# Minibinder design against a bacterial Appr-1-p processing domain-containing protein

Target: MTTGGLLSARYVIHTVGPVWRGGEKGEPDILGSCYRNCLRLAAEKGLQSIAFPSIGTGAYGYPVEEAAPVALSAVATFLRKEKKAPGLVRFVLFNVETLRAYHEAIEVL

Starting binder: SDVKIMEEPFTDPEDVIEALRKLGVDLDKLSPEDLEELVKVIKEARKKGKKPQVVVLGGIIILVVAQEE

In silico complex, binder last:
Amino acid sequence: MTTGGLLSARYVIHTVGPVWRGGEKGEPDILGSCYRNCLRLAAEKGLQSIAFPSIGTGAYGYPVEEAAPVALSAVATFLRKEKKAPGLVRFVLFNVETLRAYHEAIEVL
Amino acid sequence: SDVKIMEEPFTDPEDVIEALRKLGVDLDKLSPEDLEELVKVIKEARKKGKKPQVVVLGGIIILVVAQEE
């Protein structure tokens, strides 16, 4: 018997993003490091894929329009320099507002 | 810019795979199961009128999708 998720080496990392306090308390740097640290762990474990929510934009109040470019830039920067990165990085987003913010951030990535 | 975006909404699995290859994806880095799931997600989003965004950077896929409710 085969469980597809486990055999696909798919990995969902739960991490705690920064509490949004207006953007001047280092929140963008902390958010970026959340993505980079998860990707580093995924690369160290040899994972073929990884999935993220939009870290910090739920109860912690990070505005999606501010978070999306930080998240995508952190991921893109990591992928450009790490040969062991997973072949597939997913952002699984739970509402239209967040999805739109990520689509817009990709346009200028 | 080294970022490439899949512009055409393919629904045929072989067309999706060929598009990914043309965008520079290293298919050897994807398990067969991940590739099948990627094609499935693209097909389902298109059927629902949603636009998944598939971005290729350095041979790696960044996929942005809506969570299923």

All structures and binding changes here were computed by a model that assessed each variant's interface; none was measured.

## Mutant 1

With p.Ile61Asn and p.Ile62Ala, the binder was predicted to bind far more weakly. Both sites lay in its second strand, where Ile61 made backbone hydrogen bonds to target Gly87 and Val89 and rested on Leu88, while Ile62 lay against target Leu79 and Phe91. The mutant had no reliable pose, perhaps because polar and small side chains left this hydrophobic surface uncovered.

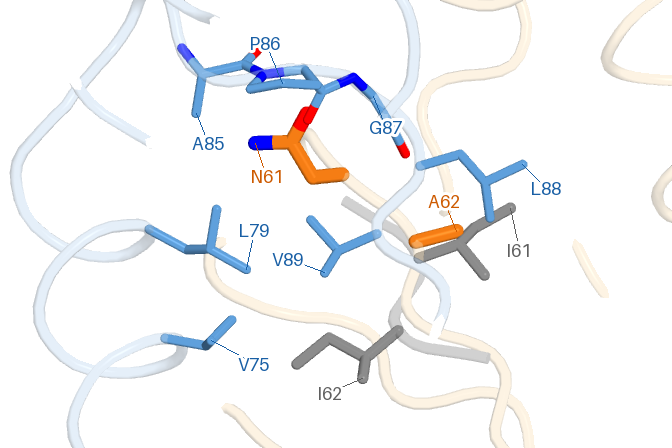
Replacements p.Ile61Asn and p.Ile62Ala overlaid on the parent's pose near target Leu79, Gly87, Leu88 and Val89, with old side chains gray, new ones orange and target residues blue. Here and below, any dashes link polar atoms that lie close in one sampled model; the description keeps to bonds found in a majority of the models.

## Mutant 2

The replacement p.Val55Glu was predicted to destabilize the complex severely. Val55, in the binder's first strand, had leaned on Ile106 of a target helix. The model could not place the mutant with confidence; burying a carboxylate against that hydrocarbon side chain was probably costly.

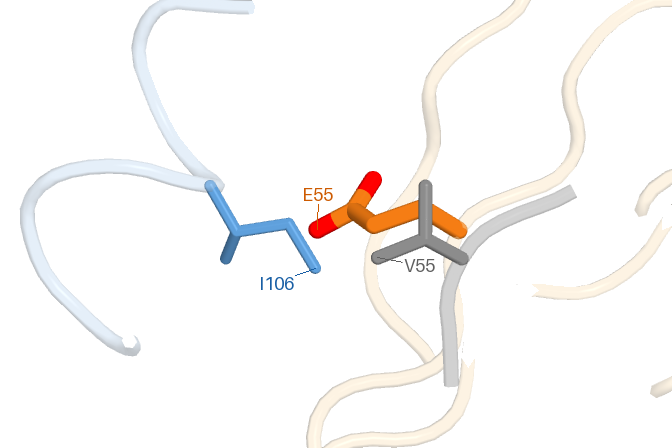
Replacement p.Val55Glu beside target Ile106.

## Mutant 3

Combining p.Lys29Met, p.Leu30Met and p.Leu57Gln gave a large predicted loss. In a binder loop, Lys29 had only grazed the target and Leu30 had met target Gly87. First-strand Leu57 had covered target Ala76, Leu79 and Arg80. A polar amide on that largely nonpolar patch was a plausible cause, but it was not tested alone and no dependable pose emerged.

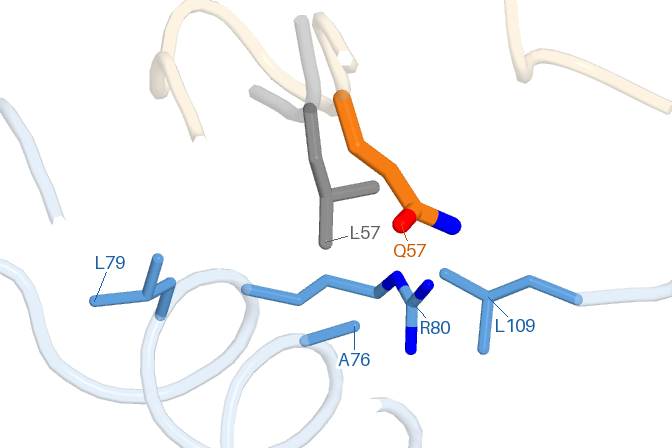
Replacement p.Leu57Gln with target Ala76, Leu79, Arg80 and Leu109.

## Mutant 4

With p.Ile5Phe, the binder was predicted to bind more tightly. This loop residue shifted its contact from target Ile106 to Glu107, the larger ring presumably reaching farther across the helix. Binder Ile62 took up contact with Ile106, and binder Asp34 traded a hydrogen bond to target Ser49 for a salt bridge to Arg90, so the benefit may have been partly indirect. This mutant became the parent.

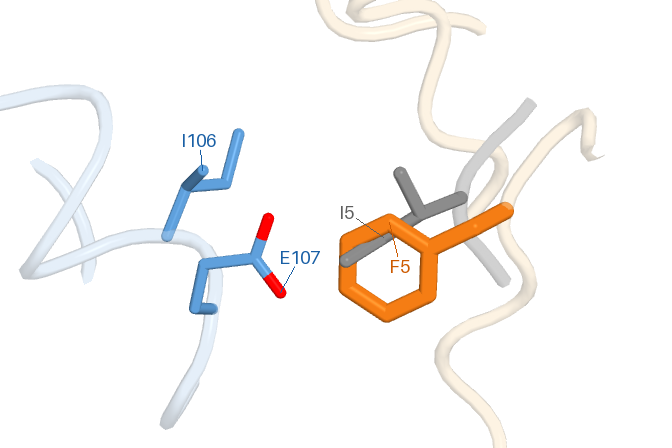
Replacement p.Ile5Phe beside target Ile106 and Glu107.

## Mutant 5

The pair p.Lys51Pro and p.Val64Ile was predicted to stabilize the complex. In the second strand, Val64 had touched target Phe91 and His103; isoleucine, one carbon larger, also reached Tyr102 and Ile106. Binder loop residue 51 went from no stable contact to brushing target His103, and the Asp34 salt bridge disappeared. Fuller packing at 64 was a likely explanation, although proline may have contributed by stiffening the loop. Both replacements were kept.

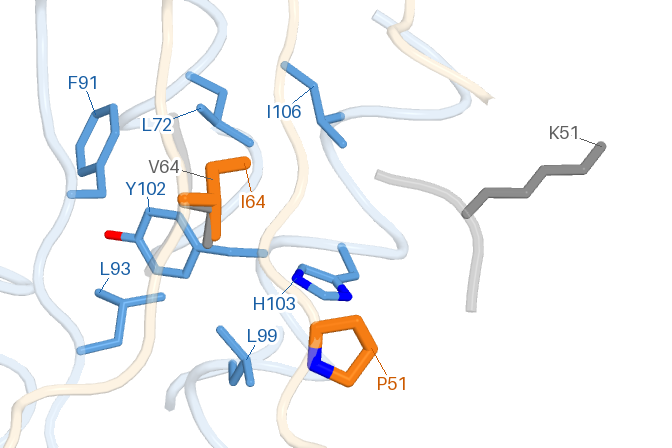
Replacements p.Val64Ile and p.Lys51Pro with target Phe91, Tyr102, His103 and Ile106.

## Mutant 6

Under p.Ile60Leu, p.Ile61Leu and p.Ile64Thr, the modelled interface deteriorated sharply. These second-strand isoleucines had contacted target Leu79 and Gly87, Leu88, and the pocket around Phe91, respectively. No trustworthy pose remained. Leucine favors strands less than isoleucine does, and threonine brought a hydroxyl to a mostly nonpolar pocket; either could have mattered.

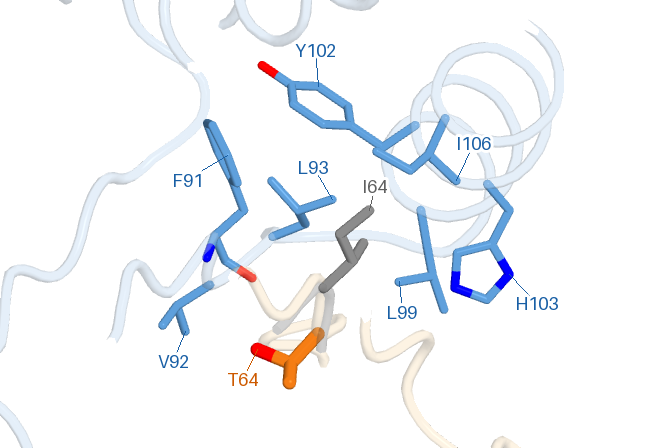
Replacement p.Ile64Thr overlaid on the parent's pose among target Phe91, Tyr102, His103 and Ile106.

## Mutant 7

A binder carrying p.Phe5Tyr, p.Leu57Ile and p.Leu63Met was predicted to bind much more weakly. Tyr5 added hydrogen bonds to the backbone of target Ile106 and Glu107, and second-strand Met63 kept leucine's contacts. However, Ile57 held only target Ala76, losing Leu79 and Arg80, and binder Ile64 left target Phe91. The lost packing may have outweighed the new bonds.

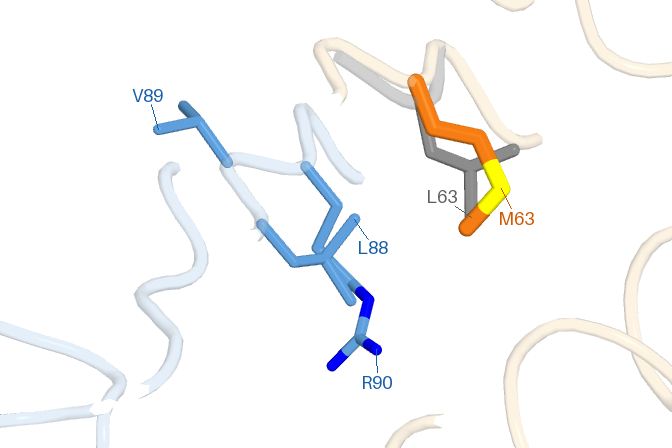
Replacement p.Leu63Met with target Leu88, Val89 and Arg90.

## Mutant 8

On its own, p.Asp2Glu produced a large predicted loss. Asp2, near the binder's N-terminus, had formed a salt bridge with target Arg80, whereas Glu2 made no lasting contact. Since the charge was unchanged, the pairing appeared to depend on side-chain length.

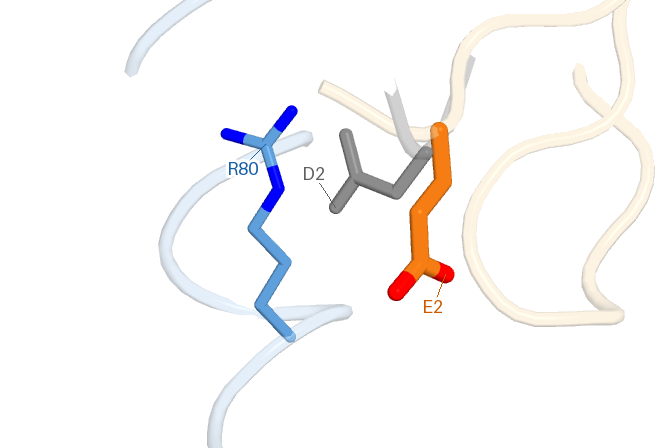
Replacement p.Asp2Glu near target Arg80.

## Mutant 9

Together, p.Phe5Tyr, p.Leu63Pro and p.Ile64Gln were predicted to destabilize the complex greatly. Binder Leu63 had paired its backbone with target Val89 and Phe91, and proline lacks the amide hydrogen such pairing needs. Glutamine also put a polar group where Ile64 had filled a pocket. With no credible pose, these effects could not be separated from that of tyrosine at the Ile106 and Glu107 site.

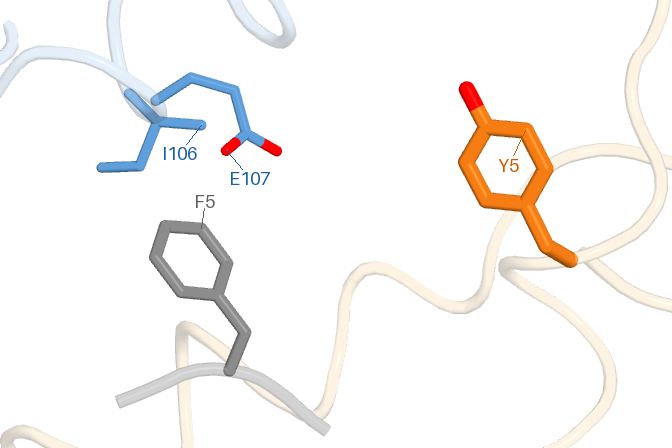
Replacement p.Phe5Tyr overlaid on the parent's pose beside target Ile106 and Glu107.

## Mutant 10

With p.Lys29Arg, p.Ile60Thr and p.Val65His, the modelled interface improved. Binder Lys29 had made a backbone hydrogen bond to target Gln48; Arg29 instead bonded to the backbone of target Lys83, Ala85 and Gly87. Thr60 preserved isoleucine's packing and added a bond to the backbone of target Pro86. Second-strand His65 retained valine's contacts and bonded to target Arg90. Polar groups seemed to suit the exposed backbone of this target loop, though no replacement was isolated. All three were carried forward.

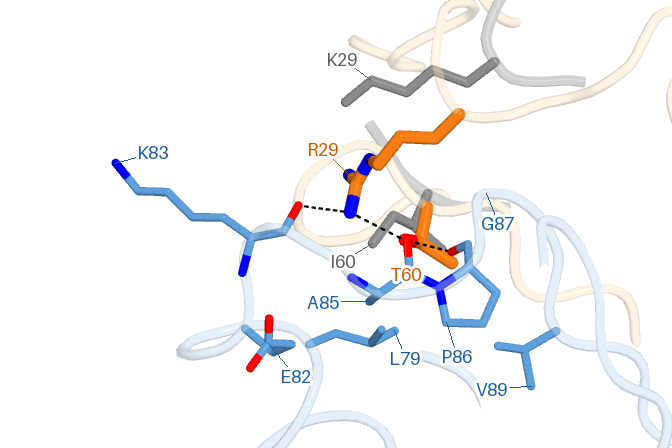
Replacements p.Ile60Thr and p.Lys29Arg by target Leu79, Lys83, Ala85, Pro86 and Gly87.

## Mutant 11

The pair p.Pro52Tyr and p.Ile61Val left predicted binding about the same. Binder loop residue Pro52 had scarcely reached target His103, and tyrosine found no steady partner. Val61 kept the strand pairing and the contact with target Leu88, suggesting that a smaller β-branched residue sufficed. The parent was retained.

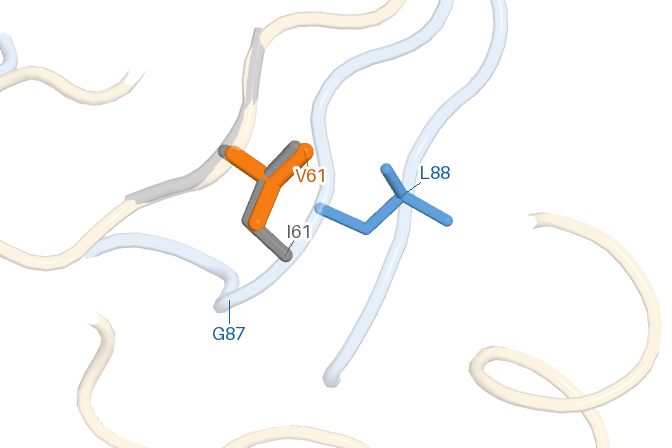
Replacement p.Ile61Val with target Gly87 and Leu88.

## Mutant 12

Predicted binding hardly changed with p.Leu30His and p.Glu33Tyr. His30 still met target Gly87 but lost leucine's contact with Leu88. In the binder's second helix, Glu33 had skimmed target Leu7, and Tyr33 made no stable contact. Both sites seemed peripheral, and neither replacement was kept.

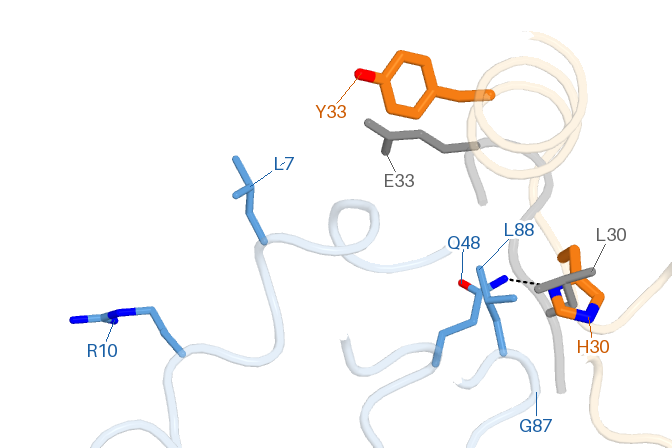
Replacements p.Leu30His and p.Glu33Tyr near target Leu7, Gly87 and Leu88.

## Mutant 13

The binder with p.Arg29Ser and p.Ile61Arg was predicted to bind far more weakly. Its pose was too uncertain to read. Serine was probably too short for Arg29's bonds to target Lys83 and Ala85, while arginine at 61 brought a long, charged chain to the site on target Leu88.

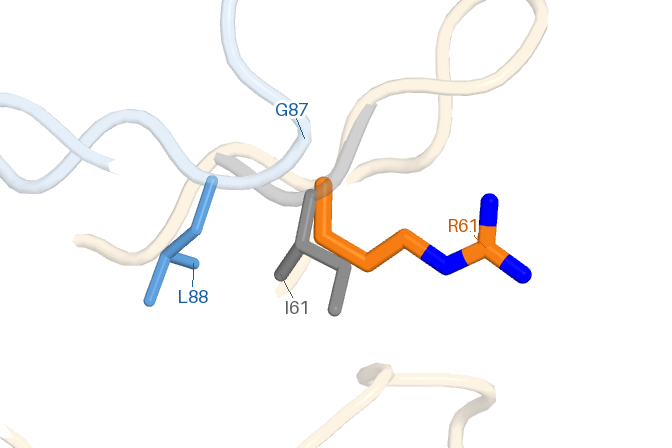
Replacement p.Ile61Arg with target Gly87 and Leu88.

## Mutant 14

The combination p.Leu38Ile, p.Ile61Val and p.Leu63Glu gave a predicted loss. Ile38, in the binder's second helix, newly touched target Leu88, Val61 kept its contacts, and Glu63 added a salt bridge to target Arg90. Binder Gln53, however, lost target Ile106 and Glu107. Valine had been tolerated in mutant 11, which pointed toward the other two replacements, but the contacts did not clearly explain the result.

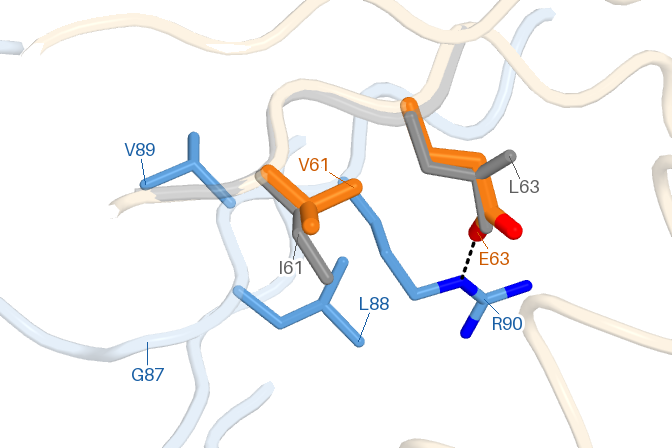
Replacements p.Leu63Glu and p.Ile61Val along target Gly87, Leu88, Val89 and Arg90.

## Mutant 15

With p.Asp12Asn, p.Pro52Val and p.His65Val, the modelled interface was essentially unchanged. Neither new loop residue, at 12 or 52, contacted the target steadily. Val65 gave up histidine's hydrogen bond to target Arg90 but kept the pairing with Phe91 and Leu93 and the packing on Val92. That bond thus seemed dispensable, although new contacts from binder Pro51 may have compensated. The parent stood.

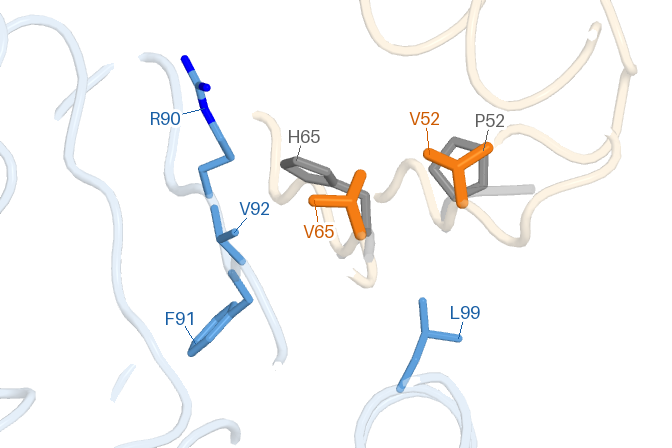
Replacements p.His65Val and p.Pro52Val with target Arg90, Phe91, Val92 and Leu99.

## Mutant 16

The replacements p.Glu37Gln and p.Leu57Val were predicted to destabilize the complex. Binder helix residue 37 only brushed target Arg90 before and after, and Val57 still touched target Ala76 and Leu79. The contacts offered no clear cause; thinner packing or a lost negative charge near Arg90 were both possible.

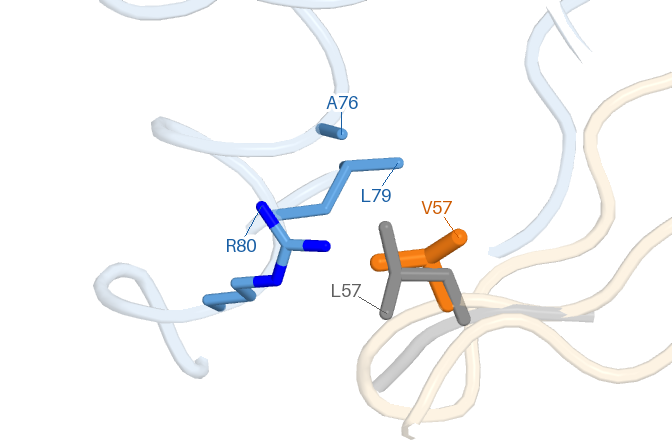
Replacement p.Leu57Val with target Ala76, Leu79 and Arg80.

## Mutant 17

A large predicted loss followed p.Phe5Met, p.Ile61Trp and p.His65Phe. The mutant could not be positioned reliably. It had given up the ring against target Ile106 and Glu107 and placed bulky aromatics in the pairing strand, where they may have crowded target Leu88 and Val92.

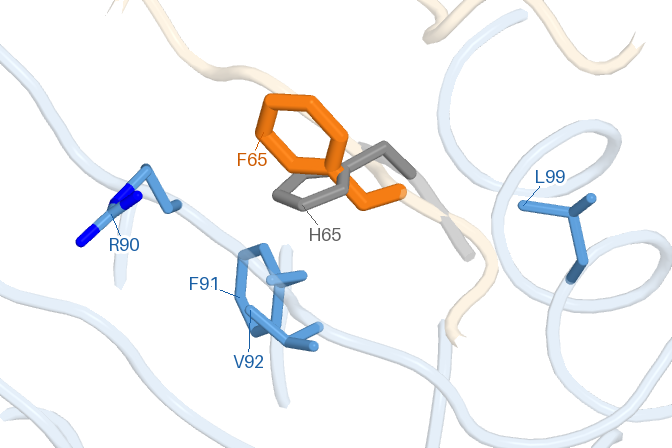
Replacement p.His65Phe with target Arg90, Phe91 and Val92.

## Mutant 18

With p.Arg29Phe, p.Leu30Val and p.Ile61Met, the modelled interface deteriorated greatly. Met61 preserved isoleucine's contacts, but Phe29 and Val30 both disengaged from the target stretch spanning Lys83 to Leu88. Phenylalanine's side chain cannot donate arginine's hydrogen bonds, so release of this binder loop was a likely contributor.

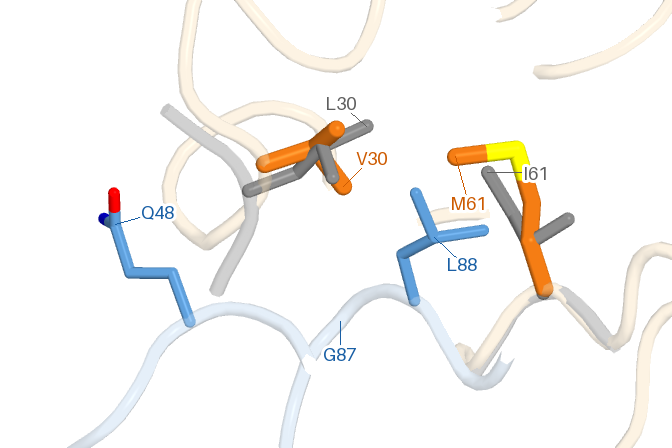
Replacements p.Ile61Met and p.Leu30Val near target Gln48, Gly87 and Leu88.

## Mutant 19

Bearing p.Asp2Glu and p.Arg29Leu, the binder was predicted to bind more weakly. Glu2 again failed to bridge to target Arg80, and Leu29 only grazed target Gln48 and Gly87 in place of arginine's hydrogen bonds. The loss was milder than in mutant 8, possibly because the parent differed or because binder Ser1 gained a backbone hydrogen bond to Arg80.

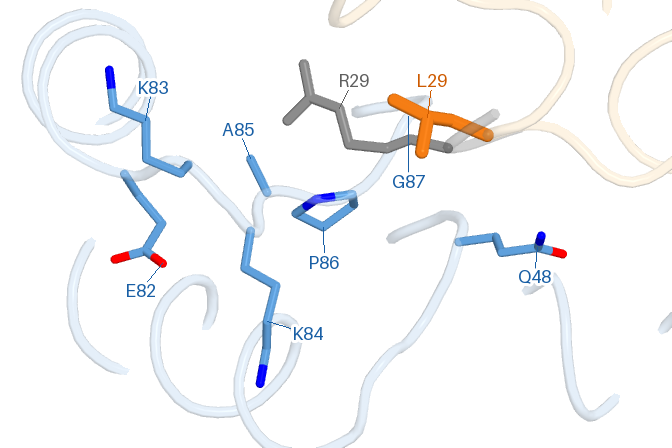
Replacement p.Arg29Leu beside target Gln48, Lys83, Ala85 and Gly87.

## The resulting design

Mutant 10 was the best overall, with a confidently modelled interface, and was predicted to bind far more tightly than the starting binder. It carried p.Ile5Phe, p.Lys29Arg, p.Lys51Pro, p.Ile60Thr, p.Val64Ile and p.Val65His.

Final binder: SDVKFMEEPFTDPEDVIEALRKLGVDLDRLSPEDLEELVKVIKEARKKGKPPQVVVLGGTIILIHAQEE

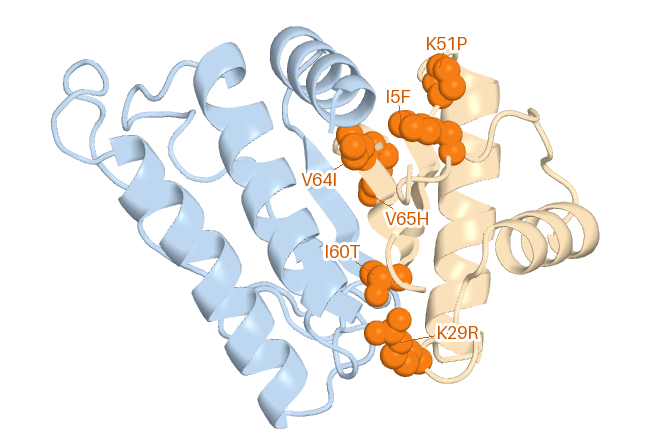
The whole final complex, with the target pale blue, the binder pale orange and side chains that differ from the start as orange spheres.

## What the target wants

The predictions favored a binder strand whose residues 61, 63 and 65 paired with the target backbone from Gly87 to Leu93, with isoleucine or valine at 61, leucine at 63, and histidine or valine at 65. Alongside it, they favored nonpolar side chains covering the target's helices and Phe91: binder Phe5, Val55, Leu57, Ile62 and Ile64. At the edges, they favored aspartate at 2 for target Arg80, and arginine at 29 with threonine at 60 for the backbone of the target's Lys83 to Gly87 loop.

The predictions disfavored charge at binder position 55 and glutamate at 2, each shown by a single replacement. Mutants with several replacements also argued, less directly, against polar residues at 57 or 64, proline within the pairing strand, bulky or polar residues at 61, and removing Arg29. An added hydrogen bond or salt bridge did not ensure a predicted gain when packing was lost elsewhere.